Client: The target is DUF1508 domain-containing protein.

Target sequence: MSPVASDESQAPDGTPERHARYDVHLDAEQHVRWRLIAPNGRVLARSARGHVTAGACRIELDRLRRRVVDLVPVIGRATGAPGWFWSVALEPSAPVALSARTYERLESCQVSYERFVRLLTVTEPDDW

Starting binder: MLLYVVDEVYRNGQLIDVTEDIFAIAHRIFSDPEVLARAEKDPEGRWTVPYTDEDGNEWRFVYFTIPQ

The predicted pose of the binder on its target:
Amino acid sequence: MSPVASDESQAPDGTPERHARYDVHLDAEQHVRWRLIAPNGRVLARSARGHVTAGACRIELDRLRRRVVDLVPVIGRATGAPGWFWSVALEPSAPVALSARTYERLESCQVSYERFVRLLTVTEPDDW
Amino acid sequence: MLLYVVDEVYRNGQLIDVTEDIFAIAHRIFSDPEVLARAEKDPEGRWTVPYTDEDGNEWRFVYFTIPQ
Repeated sequence: MSPVASDESQAPDGTPERHARYDVHLDAEQHVRWRLIAPNGRVLARSARGHVTAGACRIELDRLRRRVVDLVPVIGRATGAPGWFWSVALEPSAPVALSARTYERLESCQVSYERFVRLLTVTEPDDW
Repeated sequence: MLLYVVDEVYRNGQLIDVTEDIFAIAHRIFSDPEVLARAEKDPEGRWTVPYTDEDGNEWRFVYFTIPQ
């Protein structure tokens, strides 16, 4: 179900919605996960794990947003599926976020991670 | 801050696919200075780091780094 009530749902002059946003949903184990959606509407990143409650999920997202300088990124290449993908952890080393897709070129994956870091800091989550 | 790019992963001598579970091990390795101190760099600029996990699996991660 698509939420209404976005501040930009009725942009004047037909200006398209171009804001990054966080989406929250339940996974198959009924755990709460977040996704970061880029201004072009594509999912850029997602939480690396599910959380028992929305509050726990929000606490980890808030920690991630506050501790950008502590992020430890890793890029890997899956042999079973073409492409590069990134993973990021806070210290200590548990992963907290993953790229939502793979990238054919390493440079594209690197740019995707850099964009993730930028959007993470400037995008505020809704109340959940 | 360095960006770690994992090229190949060996588990108990066997080259394996990189999956999300591999990233958990990668993050343990790359956040632990004692483990990283064992990495050896080849002339082509790749590093190889050995790591033994709690279950006794012997890992080797072949990687390189990029400045951020």

Consultant: All structures and binding outcomes here are a model's predictions, and none has been measured.

Client: What does A24E do, in the binder's first helix?

Consultant: The variant is predicted to bind about as well as the starting design, which remains the baseline. Ala24 only grazes the target's Pro95, while the longer glutamate rests against both Pro95 and Ser93. Reaching further along this target loop brings no evident benefit.

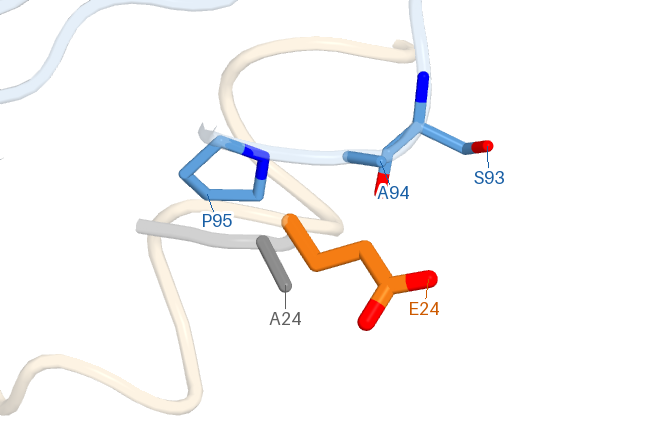
A24E beside the target's Ser93, Ala94 and Pro95, with the old side chain in gray, the new one in orange and target residues in blue. These views use one predicted model apiece and draw its polar contacts as dashes; only those that persist from model to model count as bonds in the text.

Client: And H27R, in the same helix?

Consultant: That is a predicted loss, so histidine stays. His27 lies against the target's Val74, Ser87, Val88, Ala89 and Pro95, and hydrogen-bonds to Ser87 and the backbone of Val72. Arginine keeps the Ser87 bond and reaches Pro92, but gives up the Val72 bond and the contacts with Val88 and Pro95. A flexible, charged chain probably fits this largely nonpolar patch less well than a ring.

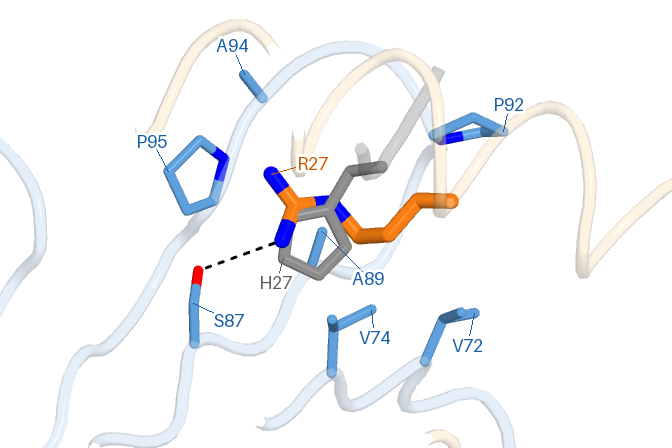
H27R among target residues including Val72, Val74, Ser87 and Pro92.

Client: What about V6Y, in the binder's first strand?

Consultant: Predicted binding is about level, and the change is not kept. Val6 makes a backbone-to-backbone hydrogen bond with the target's Ile75. Tyrosine has no consistent contact, and the binder sits differently on the target, so the similar outcome does not show that a large ring fits the original arrangement.

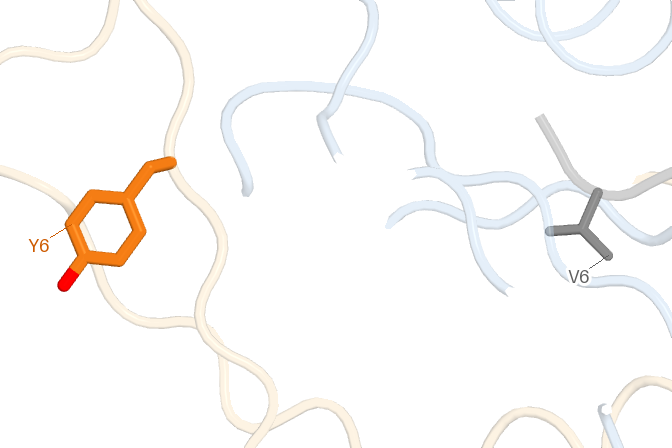
V6Y, with the old binder overlaid on the new placement and no target residue near enough to draw.

Client: How does R28T fare, in the first helix?

Consultant: By the model, it makes little difference, and the baseline stands. Arg28 just brushes the target's Ser93, whereas threonine hydrogen-bonds to that residue's backbone. A bond at the edge of an interface may do little more than replace one with water.

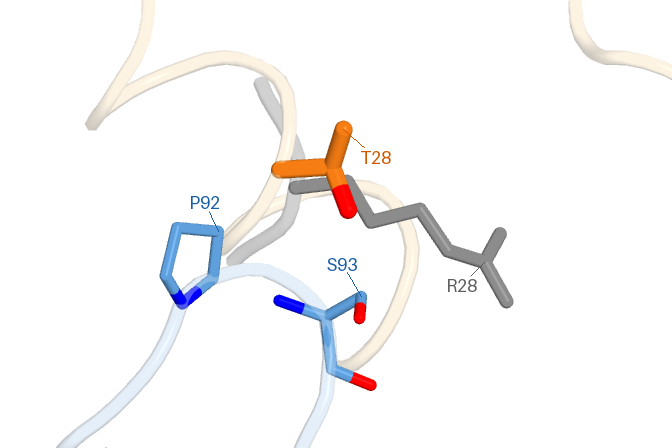
R28T next to the target's Pro92 and Ser93.

Client: What happens with E20F, earlier in that helix?

Consultant: The variant is expected to be neither a stronger nor a weaker binder, so Glu20 stays. Both side chains lean on the target's Leu98. Phenylalanine might seem the natural partner for leucine, but it finds no additional partner, and glutamate's carbon chain may already serve well enough.

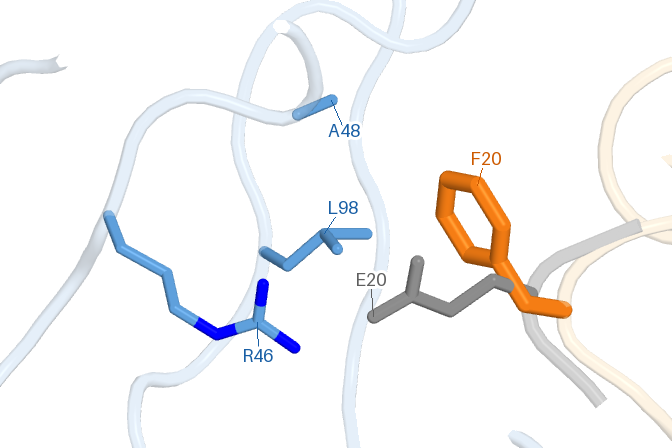
E20F with the target's Arg46, Ala48 and Leu98.

Client: Back at binder position 27, what does H27F give?

Consultant: The modelled interface holds steady, and the change is not adopted. Phenylalanine loses both of histidine's hydrogen bonds but covers the same target patch, with added packing against Val72, Pro92 and Ala94. Elsewhere, the binder's Glu20 leaves the target's Leu98. Taken with arginine, this suggests that a ring suits the site and that broader packing can make up for the bonds.

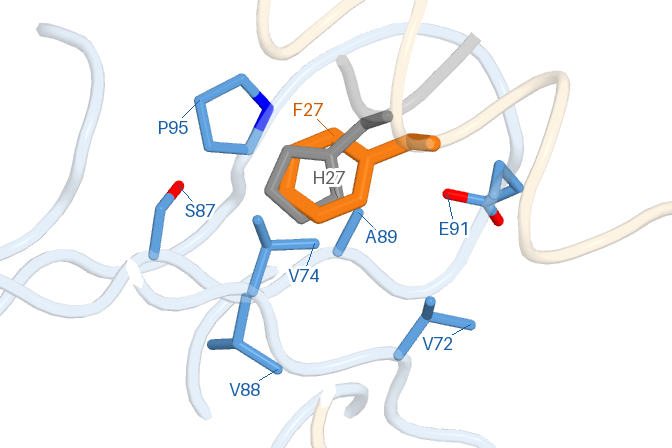
H27F among target residues including Val72, Val74, Ser87, Val88 and Ala89.

Client: And V5Y, in the first strand?

Consultant: The modelled interface deteriorates, so valine is retained. Val5 nestles against a hydrophobic group on the target: Ile75, Trp84 and Leu106. Tyrosine keeps Ile75 and Leu106 and hydrogen-bonds to the target's Gln110, but loses Trp84. The new bond apparently cannot replace the fit of a compact nonpolar side chain.

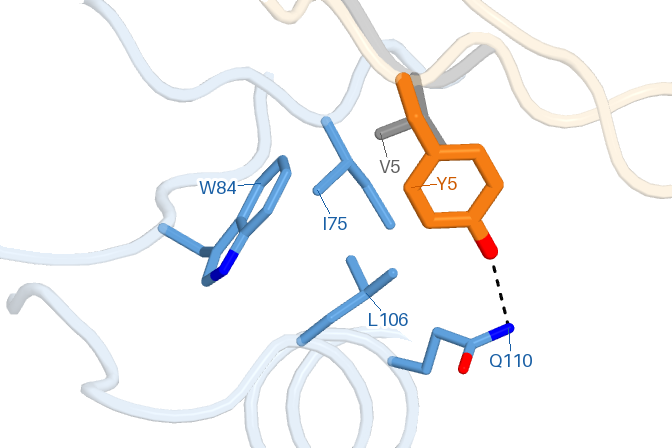
V5Y with the target's Ile75, Trp84, Leu106 and Gln110.

Client: What comes of V6D, one residue along?

Consultant: It brings a large predicted loss and is dropped. Binder positions 4 and 6 both lose their backbone bonds to the target's Ile75. The binder's Leu3 bonds there instead, and its Leu2 takes over Leu3's contacts with the target's Pro73 and Gln110. The strand seems to slip out of register, plausibly because aspartate is a poor strand former and puts a charge beside a nonpolar surface.

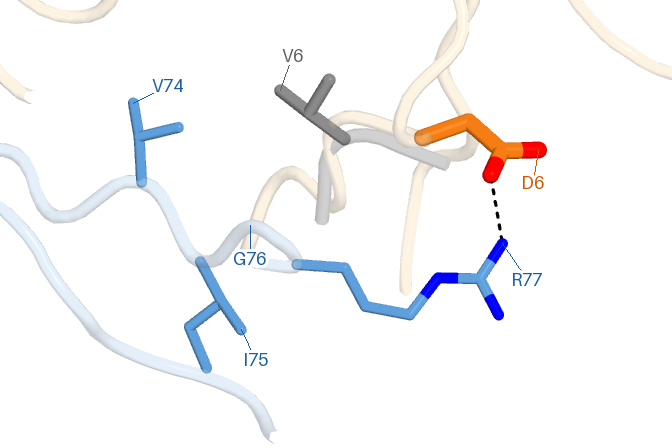
V6D alongside the target's Val74, Ile75, Gly76 and Arg77.

Client: How about D17E, in the binder loop before the first helix?

Consultant: There is no clear predicted gain or loss, and Asp17 remains. Aspartate rests on the target's Thr79, while glutamate, with the same charge and an extra carbon, only skims it. The binder's Glu20 also loses the target's Leu98. Neither contact looks decisive here.

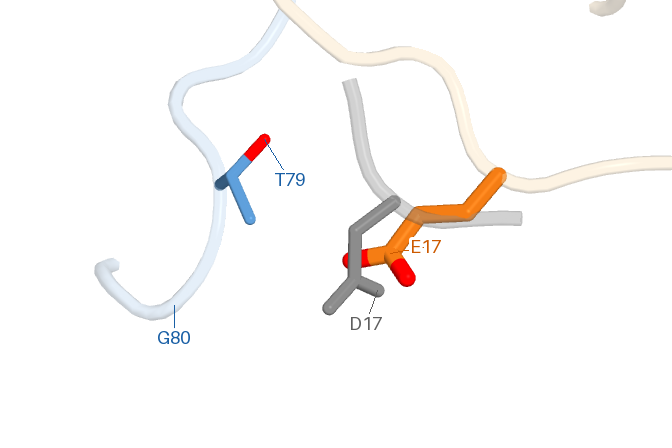
D17E near the target's Thr79 and Gly80.

Client: What does V6L do in the first strand?

Consultant: This variant is predicted to bind better and becomes the baseline. Leucine preserves the backbone bond to the target's Ile75 and extends to Val74. That hydrophobic contact, made without disturbing the strand pairing, may explain the gain. The helix contacts shift too: the binder's Ala24 meets the target's Ala94, while Glu20 parts from the target's Leu98.

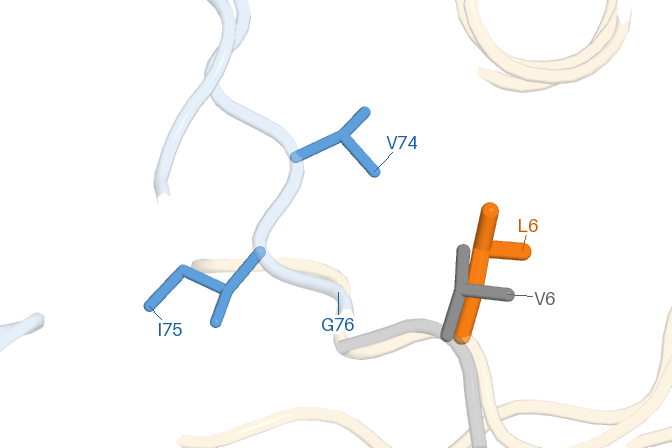
V6L alongside the target's Val74, Ile75 and Gly76.

Client: With Leu6 in the binder, what is the effect of R28W?

Consultant: Predicted binding hardly moves, so arginine stays. Arg28 lightly touches the target's Pro92 and Ser93, and tryptophan settles against Pro92. Aromatic rings often pair well with proline, but no net advantage appears here. The binder's Leu3 also loses a contact with the target's Tyr113.

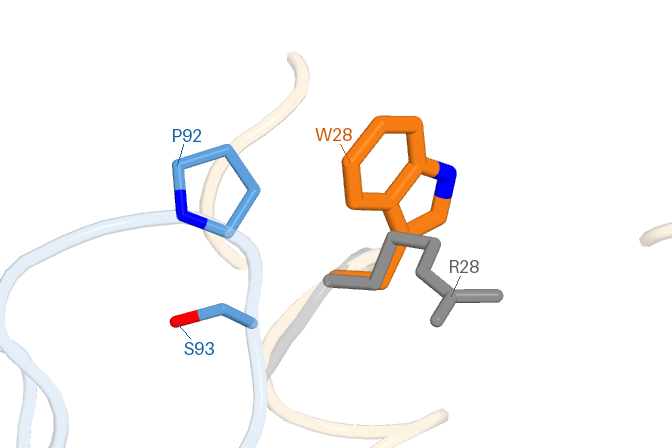
R28W next to the target's Pro92 and Ser93.

Client: And a smaller side chain there, R28V?

Consultant: The model puts it on a par with the baseline, and it is not carried forward. Valine also turns arginine's glancing touch into a fuller contact with the target's Pro92. Whether the side chain is large or small, covering that proline seems to count for little.

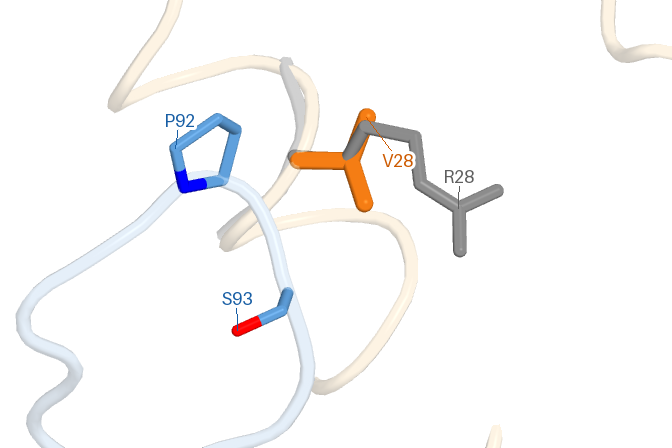
R28V with the target's Pro92 and Ser93.

Client: What about A24M, a helical turn away?

Consultant: It is about as likely to bind, by the model, and Ala24 is retained. In this baseline alanine already meets the target's Ala94, and methionine meets only that same residue. Its extra length apparently finds no pocket to fill.

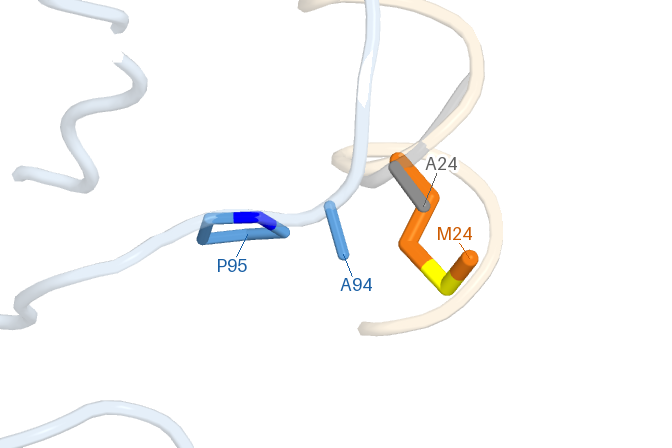
A24M beside the target's Ala94 and Pro95.

Client: How does F64L turn out, in the binder's fourth strand?

Consultant: The modelled interface is about as good as before, and the baseline is unchanged. Phe64 touches the target's Leu106, while leucine has no lasting contact. In the binder's first strand, Tyr4 gains the target's Val72, and Leu3 loses the target's Gln110 and Tyr113. The ring's contact seems dispensable, though these shifts could mask a cost.

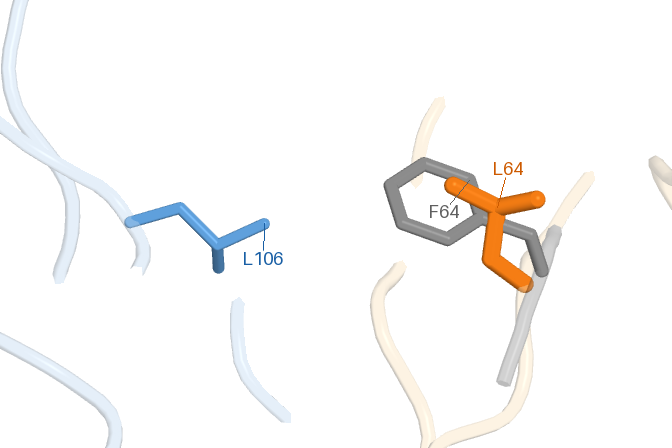
F64L with the target's Leu106.

Client: And the same swap in the first helix, F30L?

Consultant: Expected binding is much the same, so Phe30 stays. Its ring lies on the target's Val74, which leucine scarcely reaches. The binder's Leu3 and Ala24 also lose the target's Tyr113 and Ala94, respectively. The contacts do not explain why these losses are tolerated.

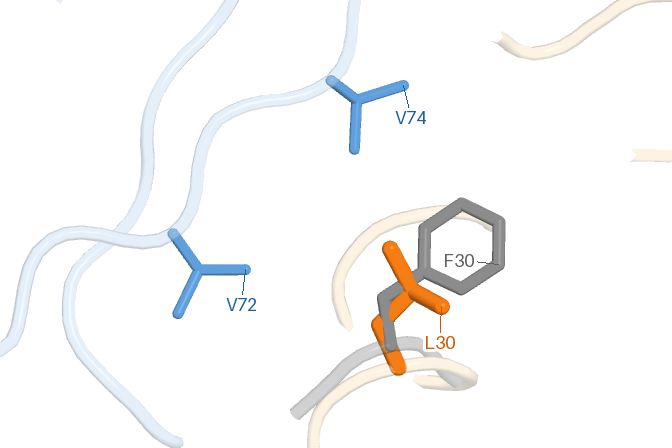
F30L near the target's Val72 and Val74.

Client: What does R28Q give, in that helix?

Consultant: The prediction is essentially flat, and the change is set aside. Glutamine gives up arginine's faint contacts with the target's Pro92 and Ser93, and the binder's Leu3 loses the target's Tyr113. Charged, polar, aliphatic and aromatic residues fare alike at binder position 28, which suggests that its side chain contributes little.

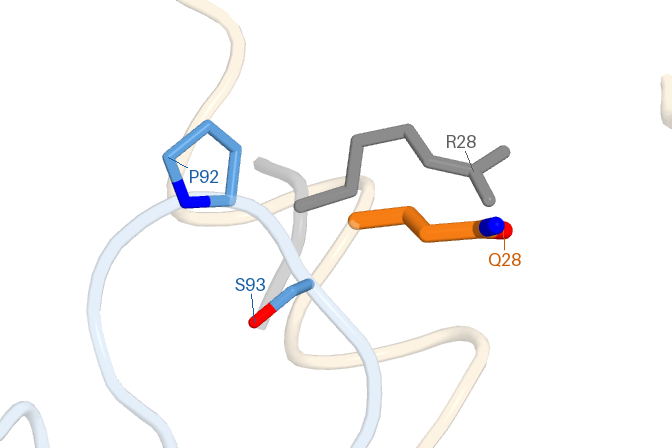
R28Q beside the target's Pro92 and Ser93.

Client: What happens when V5Y is made next to the binder's Leu6?

Consultant: It is expected to be a much weaker binder, and Val5 stays. Tyrosine again touches the target's Ile75 and Leu106 and trades the Trp84 contact for a hydrogen bond to Gln110. A predicted loss in both backgrounds supports the idea that this hydrophobic site prefers something compact.

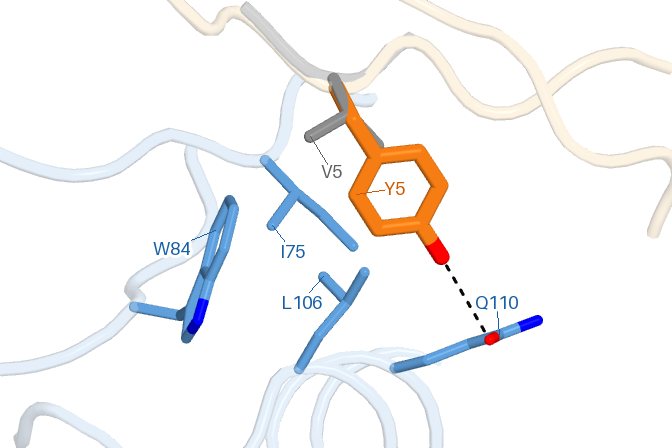
V5Y among the target's Ile75, Trp84, Leu106 and Gln110.

Client: How about V18F, in the loop before the first helix?

Consultant: The modelled interface improves, making this the baseline, with both Leu6 and Phe18. Val18 hydrogen-bonds through its backbone to the target's Thr79. Phenylalanine keeps that bond and lies against the target's Arg77, whose long chain and flat charged group can suit an aromatic ring. That probably helps, although other contacts move too: the binder's Tyr4 gains the target's Val72, while Leu3 and Ala24 lose the target's Gln110 and Ala94, respectively.

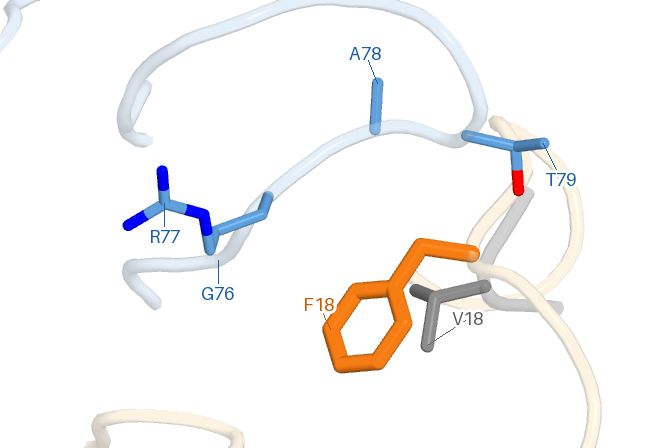
V18F with the target's Gly76, Arg77, Ala78 and Thr79.

Client: And L6V, which restores the original residue in the first strand?

Consultant: That is a large predicted gain, and it is kept. Valine gives up leucine's contact with the target's Val74 but holds the backbone bond to Ile75, so the local contacts do not explain the result. The additions lie elsewhere. The binder's Phe18 loses its backbone bond to the target's Thr79 and meets the target's Phe85. The binder's Asp17 now hydrogen-bonds to Thr79, and its Glu20 forms a salt bridge with the target's Arg46. The smaller valine may let the binder settle so that its loop and helix fit more closely.

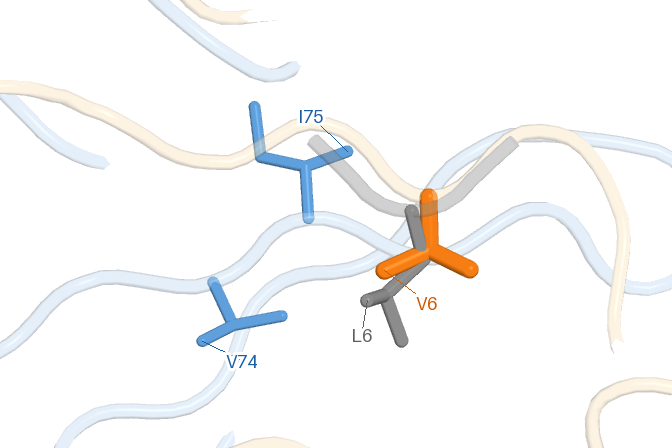
L6V alongside the target's Val74 and Ile75.

Client: Which design is best overall?

Consultant: That last variant, with this sequence: MLLYVVDEVYRNGQLIDFTEDIFAIAHRIFSDPEVLARAEKDPEGRWTVPYTDEDGNEWRFVYFTIPQ

It is predicted to bind far better than the start, and its interface is modelled with confidence. Because the changes at binder position 6 cancel, V18F is the only difference and accounts for the overall predicted gain. The two positions depend on each other: the model prefers Leu6 when the binder has Val18, but strongly prefers Val6 when it has Phe18.

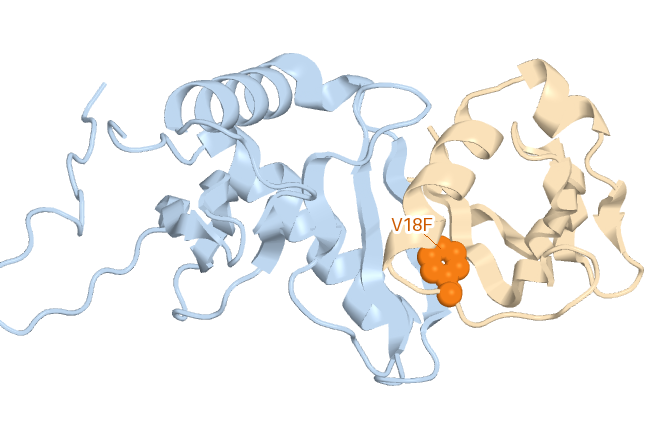
The whole final complex, with the target in pale blue, the binder in pale orange and the side chain changed by V18F as orange spheres.

Client: So what does this target want from a binder?

Consultant: The predictions favor a strand that pairs with the target's own, through backbone bonds from the binder's Tyr4 to the target's Pro73 and Ile75, and from the binder's Val6 to Ile75. Between them, compact, nonpolar Val5 fits against the target's Ile75, Trp84 and Leu106.

They also favor rings in the binder's loop and helix. Phe18, best combined with Val6, covers the target's Gly76 and Phe85. Position 27 takes histidine or phenylalanine against the target's Val74 and Ser87 to Ala89. The binder's Phe23 spreads over the target's strands too, though no variant tests it.

Around this core, the binder's Asp7, Asp17 and Glu20 make polar contacts with the target's Arg77, Thr79 and Arg46, respectively, but their individual worth in the final design is untested. Binder positions 24 and 28 tolerate varied side chains, and 30 and 64 accept leucine, all without predicted gain.

The predictions argue against tyrosine at binder position 5, aspartate at 6 and arginine at 27. Tyrosine at 6 also calls for caution, since it changes how the binder sits. Keeping the strand in register and the hydrophobic patches snugly covered appears to matter more than adding contacts along the target's Pro92 to Pro95 loop.